Mutating a nanobody against phosphopantetheine adenylyltransferase

The target is phosphopantetheine adenylyltransferase from Chloroflexus aurantiacus.

Target sequence: MRIAIYPGSFDPVTYAHLDIARRATRIFDRVIMAVFDRPQKRLLFSTAERLQLLQAVTADLVNVEATSYEMLTVEFARQVGACAIVRGLRAGSDFEAEFQMAQVNQTIDPNIEVVVLMAGRQFAHISSTAVREMASLGRDPVEFTPPVVVAALREKFAQRG

Starting nanobody, numbered sequentially along the chain: EVQLVESGGGLVQAGGFLRLSCELRGSTDFSGKYAWFRQAPGKEREFVAGMNFGTGYNEFVKGRFTISRDNAKSTVYLQMSSLKPEDTAIYFCARLGPIRRASGGPFNDYWGRGTQVTVSS

Here is the predicted structure of the unmutated complex.
């Protein structure tokens, strides 16, 4: 069974993330979307909230599971028996950072491949940062993320008022 | 104890049809994610089809196989059509569970024993 992890902050999850996860299921039998659990205050949603949203938006993707982790990504991959780490790249994204992290991961465990999927053209403008910015300015990001996430963003920013 | 019982396998000629059944026994809760996997000789077990609120199919079987469920019978079906010799495998039914939290181990799935499907040319 070929298992891949797709790690990220997912703050929040977007249609671009879901596109990558869905395309990864064409290569792997099971895909784990893995929320990195960090004690950082600059994230909009807690780890539990990010995981809950991931679970909600992937419910119809039968071979996609969501979880959280708080160790090195390659160690988590080894722990769950994954053969690969999946990452997405957007146009104008952090290629250099992804390349360096892939080299670090290969140093730690050369048996875990890093697989990079380029964002689809229709999703190239979608980012969690754009989603958070739109919501903070009172614009529901309905084109960028599923309705359950839009509702969560609405509630998050209403609590600030 | 939750048990999954597959049936409906057998020998069929290329181009033929089969319907596999997977009955849940030992539980009244038929909710959750159900899937078919297959394992050919010398190959790793691979995902074929699954369902929960939606359905998903491996690209190799898209358009030829259909997964469905009958809640009254607590049974999941795999309708197989246009069968090819490369579809020859043991087919396993599974109830897909969450990833295990303790030690970060593998998935907490329930598996049937499998049913043999053999497609002759």
């Amino acid at each position: 069974m070929r298992i891949a992890i797709y790690p990220g902050s997912f703050d929040p999850v977007t249609y671009a993330h879901l596109d990558i996860a869905r395309r990864a299921t064409r290569i792997f039998d099971r895909v784990i979307m893995a929320v990195f659990d960090r004690p950082q205050k600059r994230l909009l949603f807690s780890t539990a909230e990010r995981l809950q949203l991931l679970q909600a938006v992937t419910a119809d993707l039968v071979n996609v599971e969501a979880t959280s982790y708080e160790m090195l990504t390659v160690e988590f991959a080894r722990q769950v028996g994954a053969c690969a780490i999946v990452r997405g790249l957007r146009a104008g994204s952090d290629f250099e950072a992804e390349f360096q992290m892939a080299q670090v991961n290969q140093t730690i465990d050369p048996n875990i491949e890093v697989v990079v999927l380029m964002a689809g053209r229709q999703f190239a403008h979608i980012s969690s940062t754009a989603v958070r910015e739109m919501a903070s300015l009172g614009r529901d990001p309905v084109e960028f993320t599923p309705p359950v996430v839009v509702a969560a963003l609405r509630e998050k920013f209403a609590q600030r008022g | 104890e939750v048990q999954l019982v597959e049936s409906g396998g057998g020998l069929v000629q290329a181009g033929g049809f089969l319907r596999l059944s997977c009955e849940l026994r030992g539980s009244t809760d038929f909710s959750g994610k159900y899937a078919w996997f297959r394992q050919a000789p010398g190959k790793e077990r691979e995902f074929v089809a699954g369902m929960n609120f939606g359905t998903g199919y491996n690209e190799f079987v898209k358009g030829r196989f259909t997964i469905s469920r009958d809640n009254a019978k607590s049974t999941v079906y795999l309708q197989m059509s246009s069968l090819k010799p490369e579809d020859t495998a043991i087919y396993f039914c599974a109830r897909l569970g969450p990833i295990r939290r303790a030690s970060g181990g593998p998935f907490n799935d329930y598996w049937g024993r499998g049913t043999q499907v053999t497609v002759s040319s």

All structures and binding outcomes here are computed predictions, and none has been measured.

1. The first mutant is Ile99Leu in CDR3, where the isoleucine rests against Ile32 and Thr67 on the target's strands. It scores far below the starting design, which remains the baseline. The mutant cannot be placed reliably on the target, so there are no new contacts to inspect. The two side chains match in size and are both hydrophobic, which suggests that moving the branch point upsets the fit, at least with the rest of the binder as it stands.

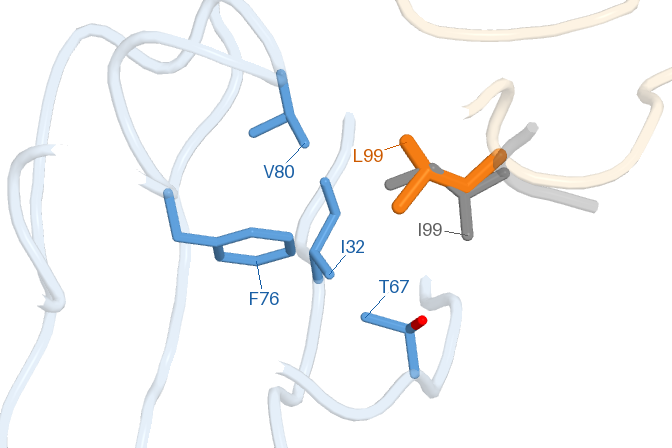
Ile99Leu with target Ile32, Thr67, Phe76 and Val80, showing the old side chain in gray, the new one in orange and the target's residues in blue. These views use one predicted model apiece and draw its polar contacts as dashes; the text follows the consensus of the predictions, so the two can differ.

2. Gly56Gln adds a side chain in CDR2, where the glycine only grazes target Val62. The mutant ranks about level with the baseline and is not kept. Gln56 hydrogen bonds to target Thr25, Asn63 and the backbone of Val62, and lies against target Leu61. In this background, the cost of ordering and desolvating a flexible polar side chain may cancel what those bonds provide.

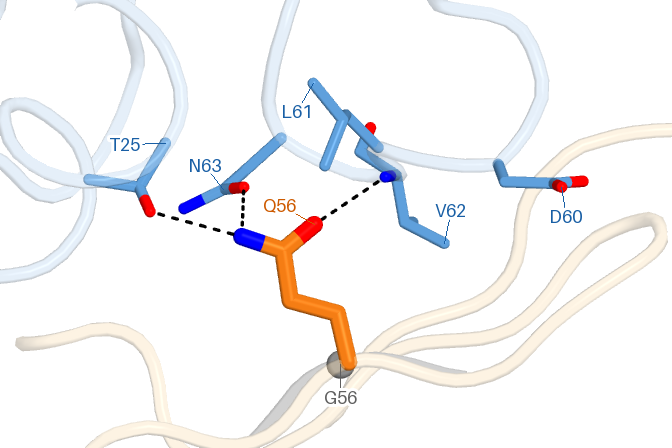
Gly56Gln beside target Thr25 and the stretch from Asp60 to Asn63.

3. Phe107Gln replaces a CDR3 ring that lies across target Ile3, Arg30, Ile32 and Glu65. The result is a large predicted loss, so phenylalanine stays. No dependable binding mode emerges. The two target isoleucines and the aliphatic stems of the charged residues offer a largely nonpolar surface, which a smaller, polar amide probably covers poorly.

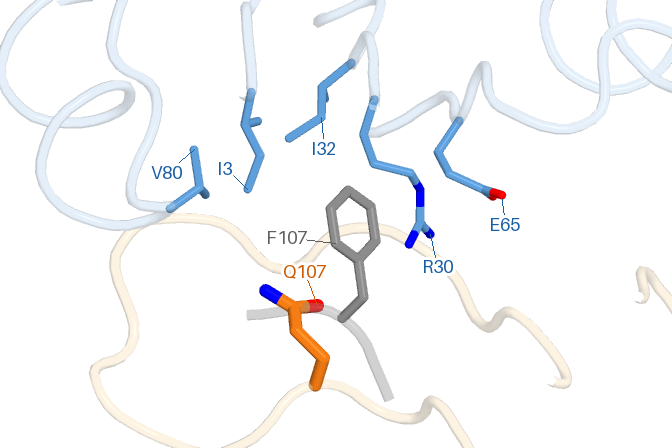
Phe107Gln overlaid on the baseline's pose, with target Ile3, Arg30, Ile32, Glu65 and Val80.

4. Phe53Thr/Gly54Arg/Pro106Ile changes two loops. In CDR2, Phe53 leans on target Ala59 and Gly54 brushes target Asp60 and Val62, while Pro106 in CDR3 has no consistent partner. This mutant is predicted to bind more tightly and becomes the baseline. Thr53 now hydrogen bonds to target Asp60, and Arg54 lies along the same aspartate and forms a salt bridge with it. Ile106 makes no lasting contact. Elsewhere, binder Arg101 gains a hydrogen bond to target Ser68, and binder Phe107 loses its contact with target Glu65. Giving an acidic loop residue a hydroxyl and a positive charge is a plausible source of the gain, although the three mutations are not tested separately.

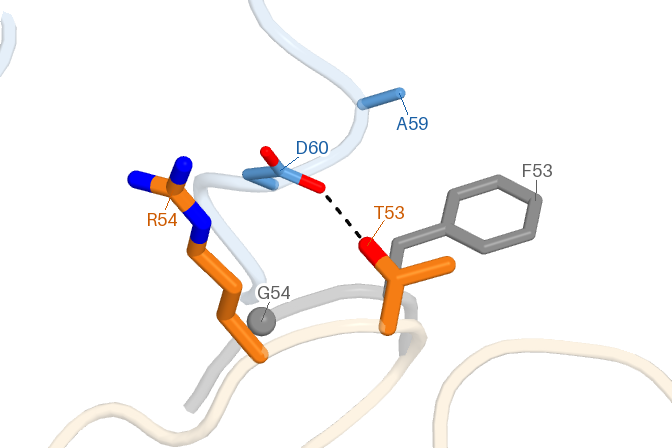
Gly54Arg and Phe53Thr next to target Ala59 and Asp60.

5. Next is Asn58Gln/Gly97Leu/Asp109His. Asn58 in CDR2 has only glancing contact with target Asp29, as Gly97 in CDR3 does with target Arg30 and Glu65, whereas Asp109 in CDR3 forms a salt bridge with target Arg30. The mutant ranks far worse and is dropped. Its position on the target is uncertain. A mostly neutral histidine would give up the charge pair, and leucine could crowd the space around the glycine, but the blame cannot be assigned to any one mutation.

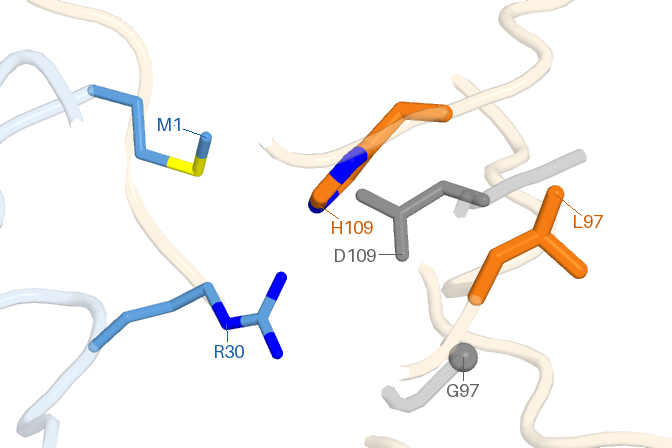
Asp109His and Gly97Leu with target Met1 and Arg30.

6. In Gly50Thr/Asn52Gly/Asp109Asn, Gly50 of CDR2 sits at the edge of target Val62, Asn52 hydrogen bonds to the backbone of target Ala59, and Asp109 pairs with target Arg30. This combination is far inferior by the score, and the baseline holds. There is no trustworthy complex to read. Asparagine keeps roughly the shape of aspartate without its charge, and glycine has no side chain to offer a hydrogen bond, so two polar anchors are probably weakened at once.

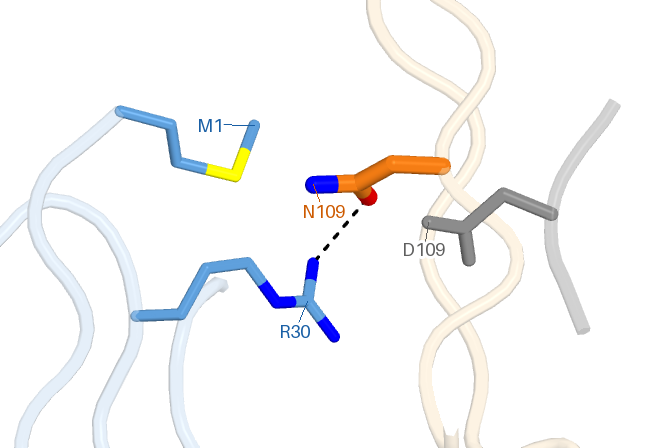
Asp109Asn near target Met1 and Arg30.

7. Gly97Asn alters the CDR3 glycine that skims target Arg30 and Glu65. The mutant is predicted to bind more weakly and is set aside. Asn97 touches those two residues just as lightly, while the backbone of binder Gly104 picks up a hydrogen bond to target Gln79. These contacts do not explain the loss. Perhaps the loop benefits from glycine's small size or backbone freedom.

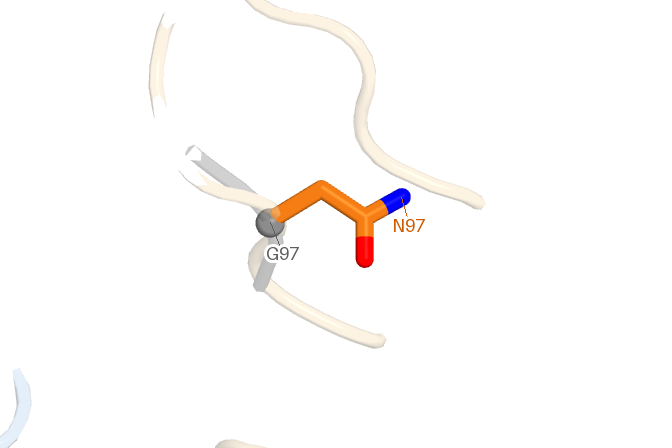
Gly97Asn, with no target residue near enough to be drawn.

8. Arg101Asn shortens a CDR3 side chain that hydrogen bonds to target Ser68. The score is essentially unchanged, and the baseline keeps its arginine. Asn101 has no persistent contact with the target, which suggests that the bond to Ser68 contributes little.

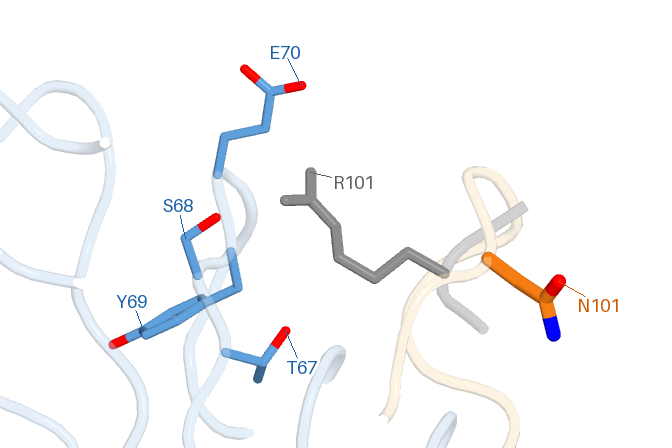
Arg101Asn alongside target Thr67, Ser68, Tyr69 and Glu70.

9. Gly56Gln is now made on the baseline carrying Phe53Thr/Gly54Arg/Pro106Ile, where Gly56 has no regular contact with the target. It ranks better and is carried forward. Gln56 hydrogen bonds to target Asn63 and the backbone of target Val62. Both bonds also appear in mutant 2, so they alone do not account for the different outcome. One possibility is that binder Thr53 and Arg54, by holding target Asp60, position CDR2 so that the glutamine engages the same target loop at lower cost.

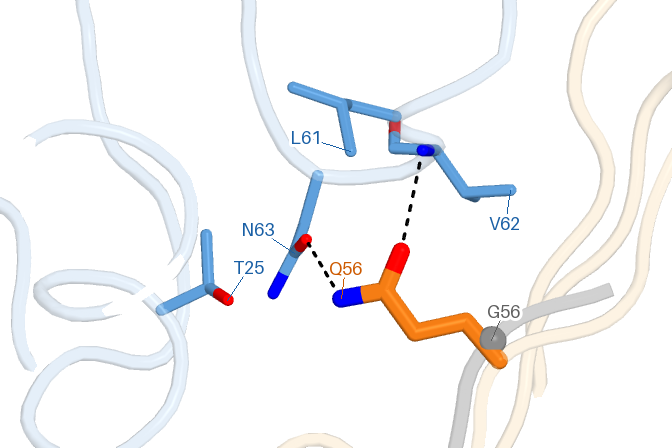
Gly56Gln with target Thr25, Leu61, Val62 and Asn63.

10. Ile99Val/Gly105Pro/Asp109Arg falls entirely within CDR3. Ile99 sits against target Ile32, Glu65 and Thr67, Gly105 lightly contacts Gln79 and Val80 on a target helix, and Asp109 has its salt bridge to target Arg30. The predicted loss is large, and none of the mutations is retained. The prediction does not settle on a binding mode. Arginine at 109 would face another positive charge, making repulsion a likely factor, though the smaller valine and the rigid proline could also contribute.

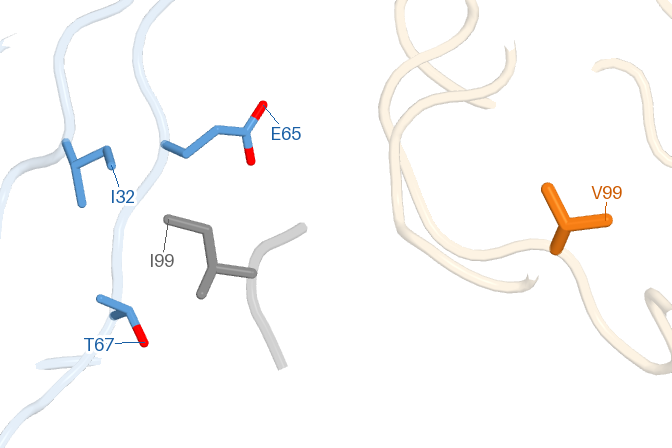
Ile99Val superimposed on the baseline's pose, with target Ile32, Glu65 and Thr67.

11. Arg54Thr/Leu96Gly/Gly104Asp involves CDR2 and CDR3. Arg54 lies against target Asp60 and pairs with its charge, Leu96 presses on target Arg30, and Gly104 just reaches target Gln79. The mutant scores far below the baseline and is discarded. No reliable placement is found. Threonine cannot supply the salt bridge and glycine cannot supply leucine's nonpolar surface, so the likely cause is lost support at two separate sites, with the new aspartate's role unknown.

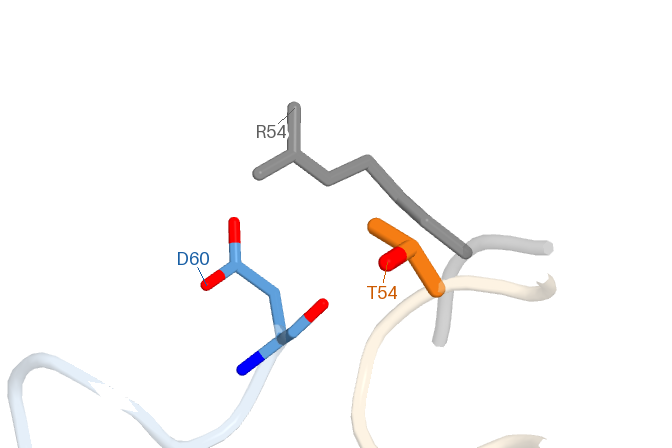
Arg54Thr beside target Asp60.

12. Arg101Ser replaces an arginine that, in the current baseline, forms salt bridges with target Asp37 and Glu70 and both touches and hydrogen bonds to target Ser68. The two designs rank about the same, so the baseline is unchanged. Ser101 has only faint contact with target Thr67 and Ser68. As in mutant 8, the arginine seems dispensable, perhaps because water competes well for its partners.

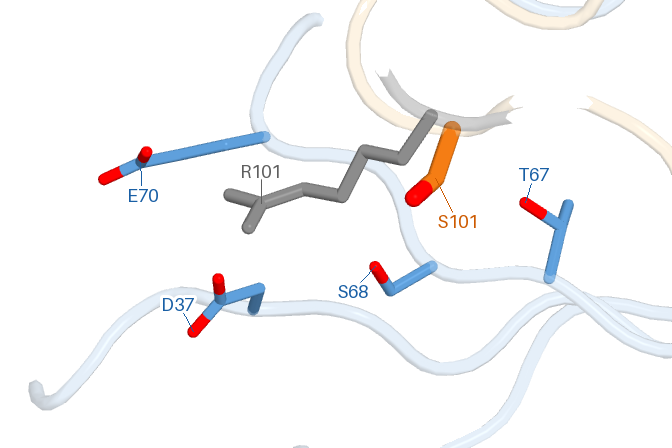
Arg101Ser with target Asp37, Thr67, Ser68 and Glu70.

13. Met51Tyr/Pro98Lys/Gly104Lys changes three residues with marginal contacts: Met51 in CDR2 with target Val62, and Pro98 and Gly104 in CDR3 with target Glu65 and Gln79, respectively. The mutant is inferior by the score and is not adopted. Lys98 now lies against target Glu65, though without a salt bridge, while Tyr51 and Lys104 remain marginal. The contacts offer no clear explanation. Replacing a proline and a glycine may alter the preferred shape of CDR3.

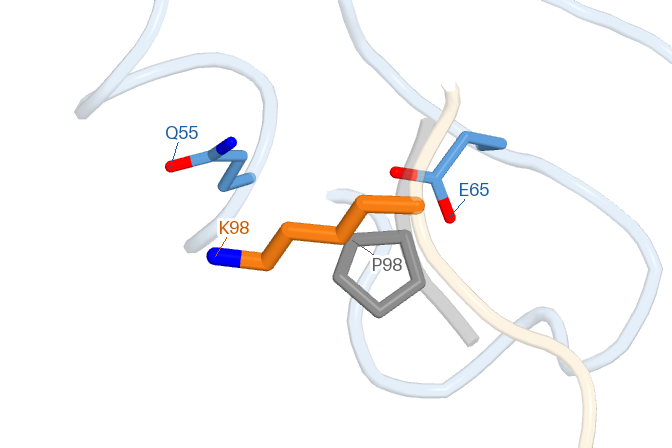
Pro98Lys near target Gln55 and Glu65.

14. Ile99Leu/Ala102Gly/Ile106Lys is another CDR3 combination. Ile99 contacts target Ile32, Glu65 and Thr67, and neither Ala102 nor Ile106 consistently meets the target. The mutant is superior by the score and becomes the baseline. Leu99 keeps target Thr67 and exchanges the other two partners for Val80 on the target helix, while Gly102 and Lys106 make no stable contact. Binder Leu96 gains contact with target Val62. Binder Arg45 loses a backbone hydrogen bond with target Met1, and binder Arg101 loses its salt bridge to target Glu70. Since Ile99Leu alone is a large predicted loss in mutant 1, its effect appears to depend on context. The accompanying mutations, or those adopted earlier, may let the loop present leucine toward the helix.

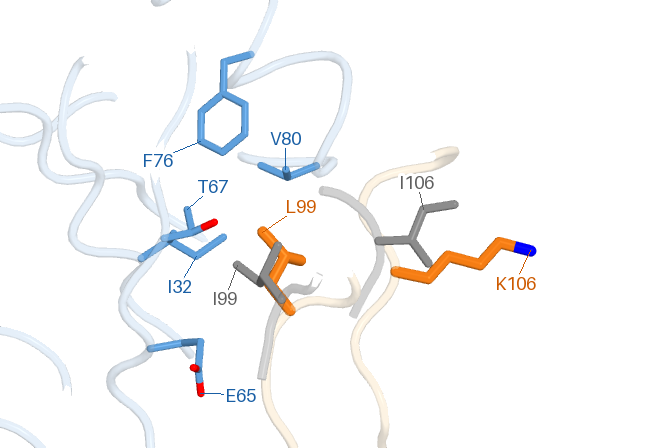
Ile99Leu and Ile106Lys with target Ile32, Glu65, Thr67, Phe76 and Val80.

15. Leu99Thr changes the leucine now resting on target Thr67 and Val80. It ranks worse, so leucine is retained. Thr99 still meets target Thr67 but no longer reaches Val80. A shorter, more polar side chain is probably less able to span the gap between strand and helix.

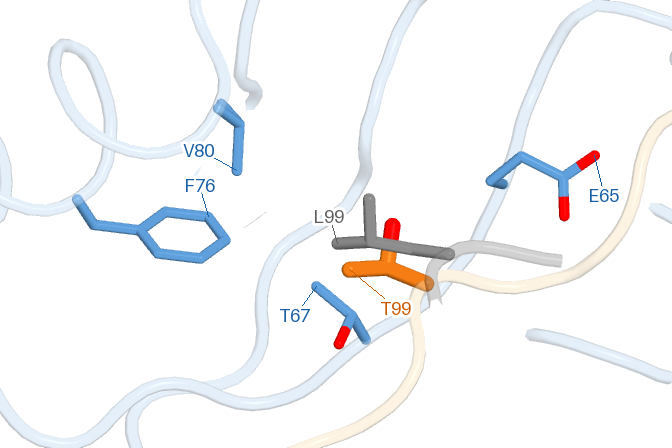
Leu99Thr among target Glu65, Thr67, Phe76 and Val80.

16. In Gly50Met/Leu99His/Phe107Gln, Gly50 grazes target Val62, Leu99 contacts target Thr67 and Val80, and Phe107 covers target Arg30, Ile32 and Glu65. The mutant is predicted to bind far more weakly, and the baseline stands. Its docking is too uncertain to assign contacts. Two hydrophobic side chains become polar together, and Phe107Gln is already a large predicted loss by itself in mutant 3, so lost nonpolar packing is a reasonable inference. Added bulk at position 50 may also matter.

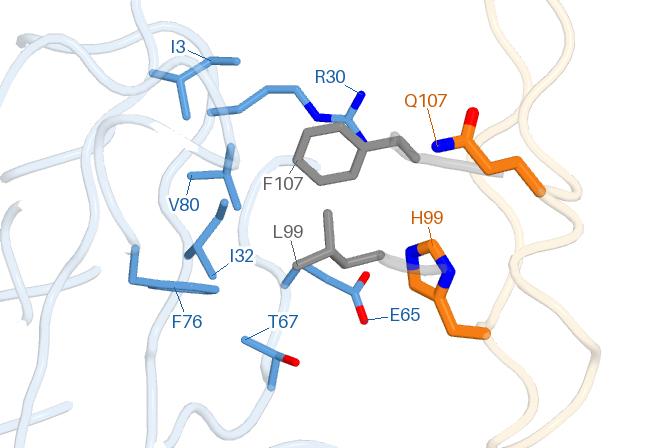
Leu99His and Phe107Gln laid over the baseline's pose, with target residues including Arg30, Ile32, Glu65, Thr67 and Val80.

The best design overall is mutant 14, which differs from the start by Phe53Thr/Gly54Arg/Gly56Gln/Ile99Leu/Ala102Gly/Pro106Lys. It scores far above the starting nanobody, and its interface is predicted with confidence.

Final sequence: EVQLVESGGGLVQAGGFLRLSCELRGSTDFSGKYAWFRQAPGKEREFVAGMNTRTQYNEFVKGRFTISRDNAKSTVYLQMSSLKPEDTAIYFCARLGPLRRGSGGKFNDYWGRGTQVTVSS

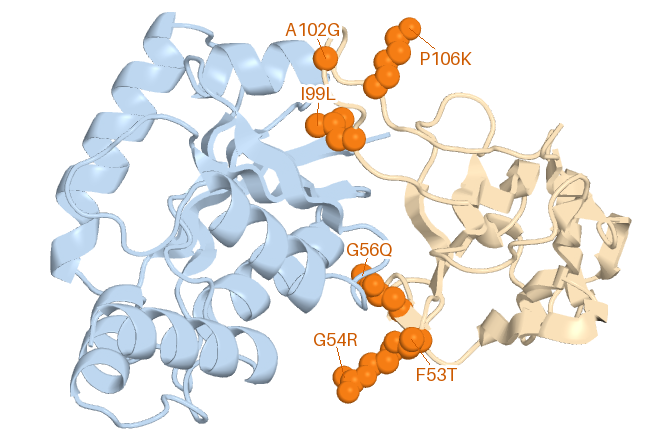
The whole final complex, with the target in pale blue, the binder in pale orange and the side chains that differ from the start as orange spheres.

Against this target, the predictions favor mostly polar partners for the loop from Ala59 to Asn63. Binder Thr53 and Arg54 offer a hydroxyl and a positive charge to target Asp60. The amide of binder Asn52 bonds to the backbone of target Ala59, and that of Gln56 reaches target Thr25, Val62 and Asn63, although the glutamine brings a predicted gain only after mutant 4. Binder Lys33 bonds to the target backbone at Leu61 and Val64. In the framework, Phe37, Glu44 and Trp111 surround target Met1, and Phe47 meets target Asp29 and Asn63. Neither the lysine nor these framework residues is tested by mutation.

On the target's strands and adjoining helix, the predictions favor hydrophobic CDR3 side chains plus a charge pair. That means an aromatic ring at binder position 107 over target Arg30, Ile32 and Glu65, leucine at 96 against target Arg30 and Val62, and isoleucine or leucine at 99, depending on the surrounding sequence. Aspartate at 109 pairs with target Arg30, and every mutant that replaces it ranks far worse, though always with other mutations present.

The predictions argue against polar replacements at binder positions 99 and 107, against giving up Gly97 and, less directly, against removing or reversing the charge at 109. Position 101 accepts asparagine or serine with little change, so its modelled contacts are a low priority to preserve.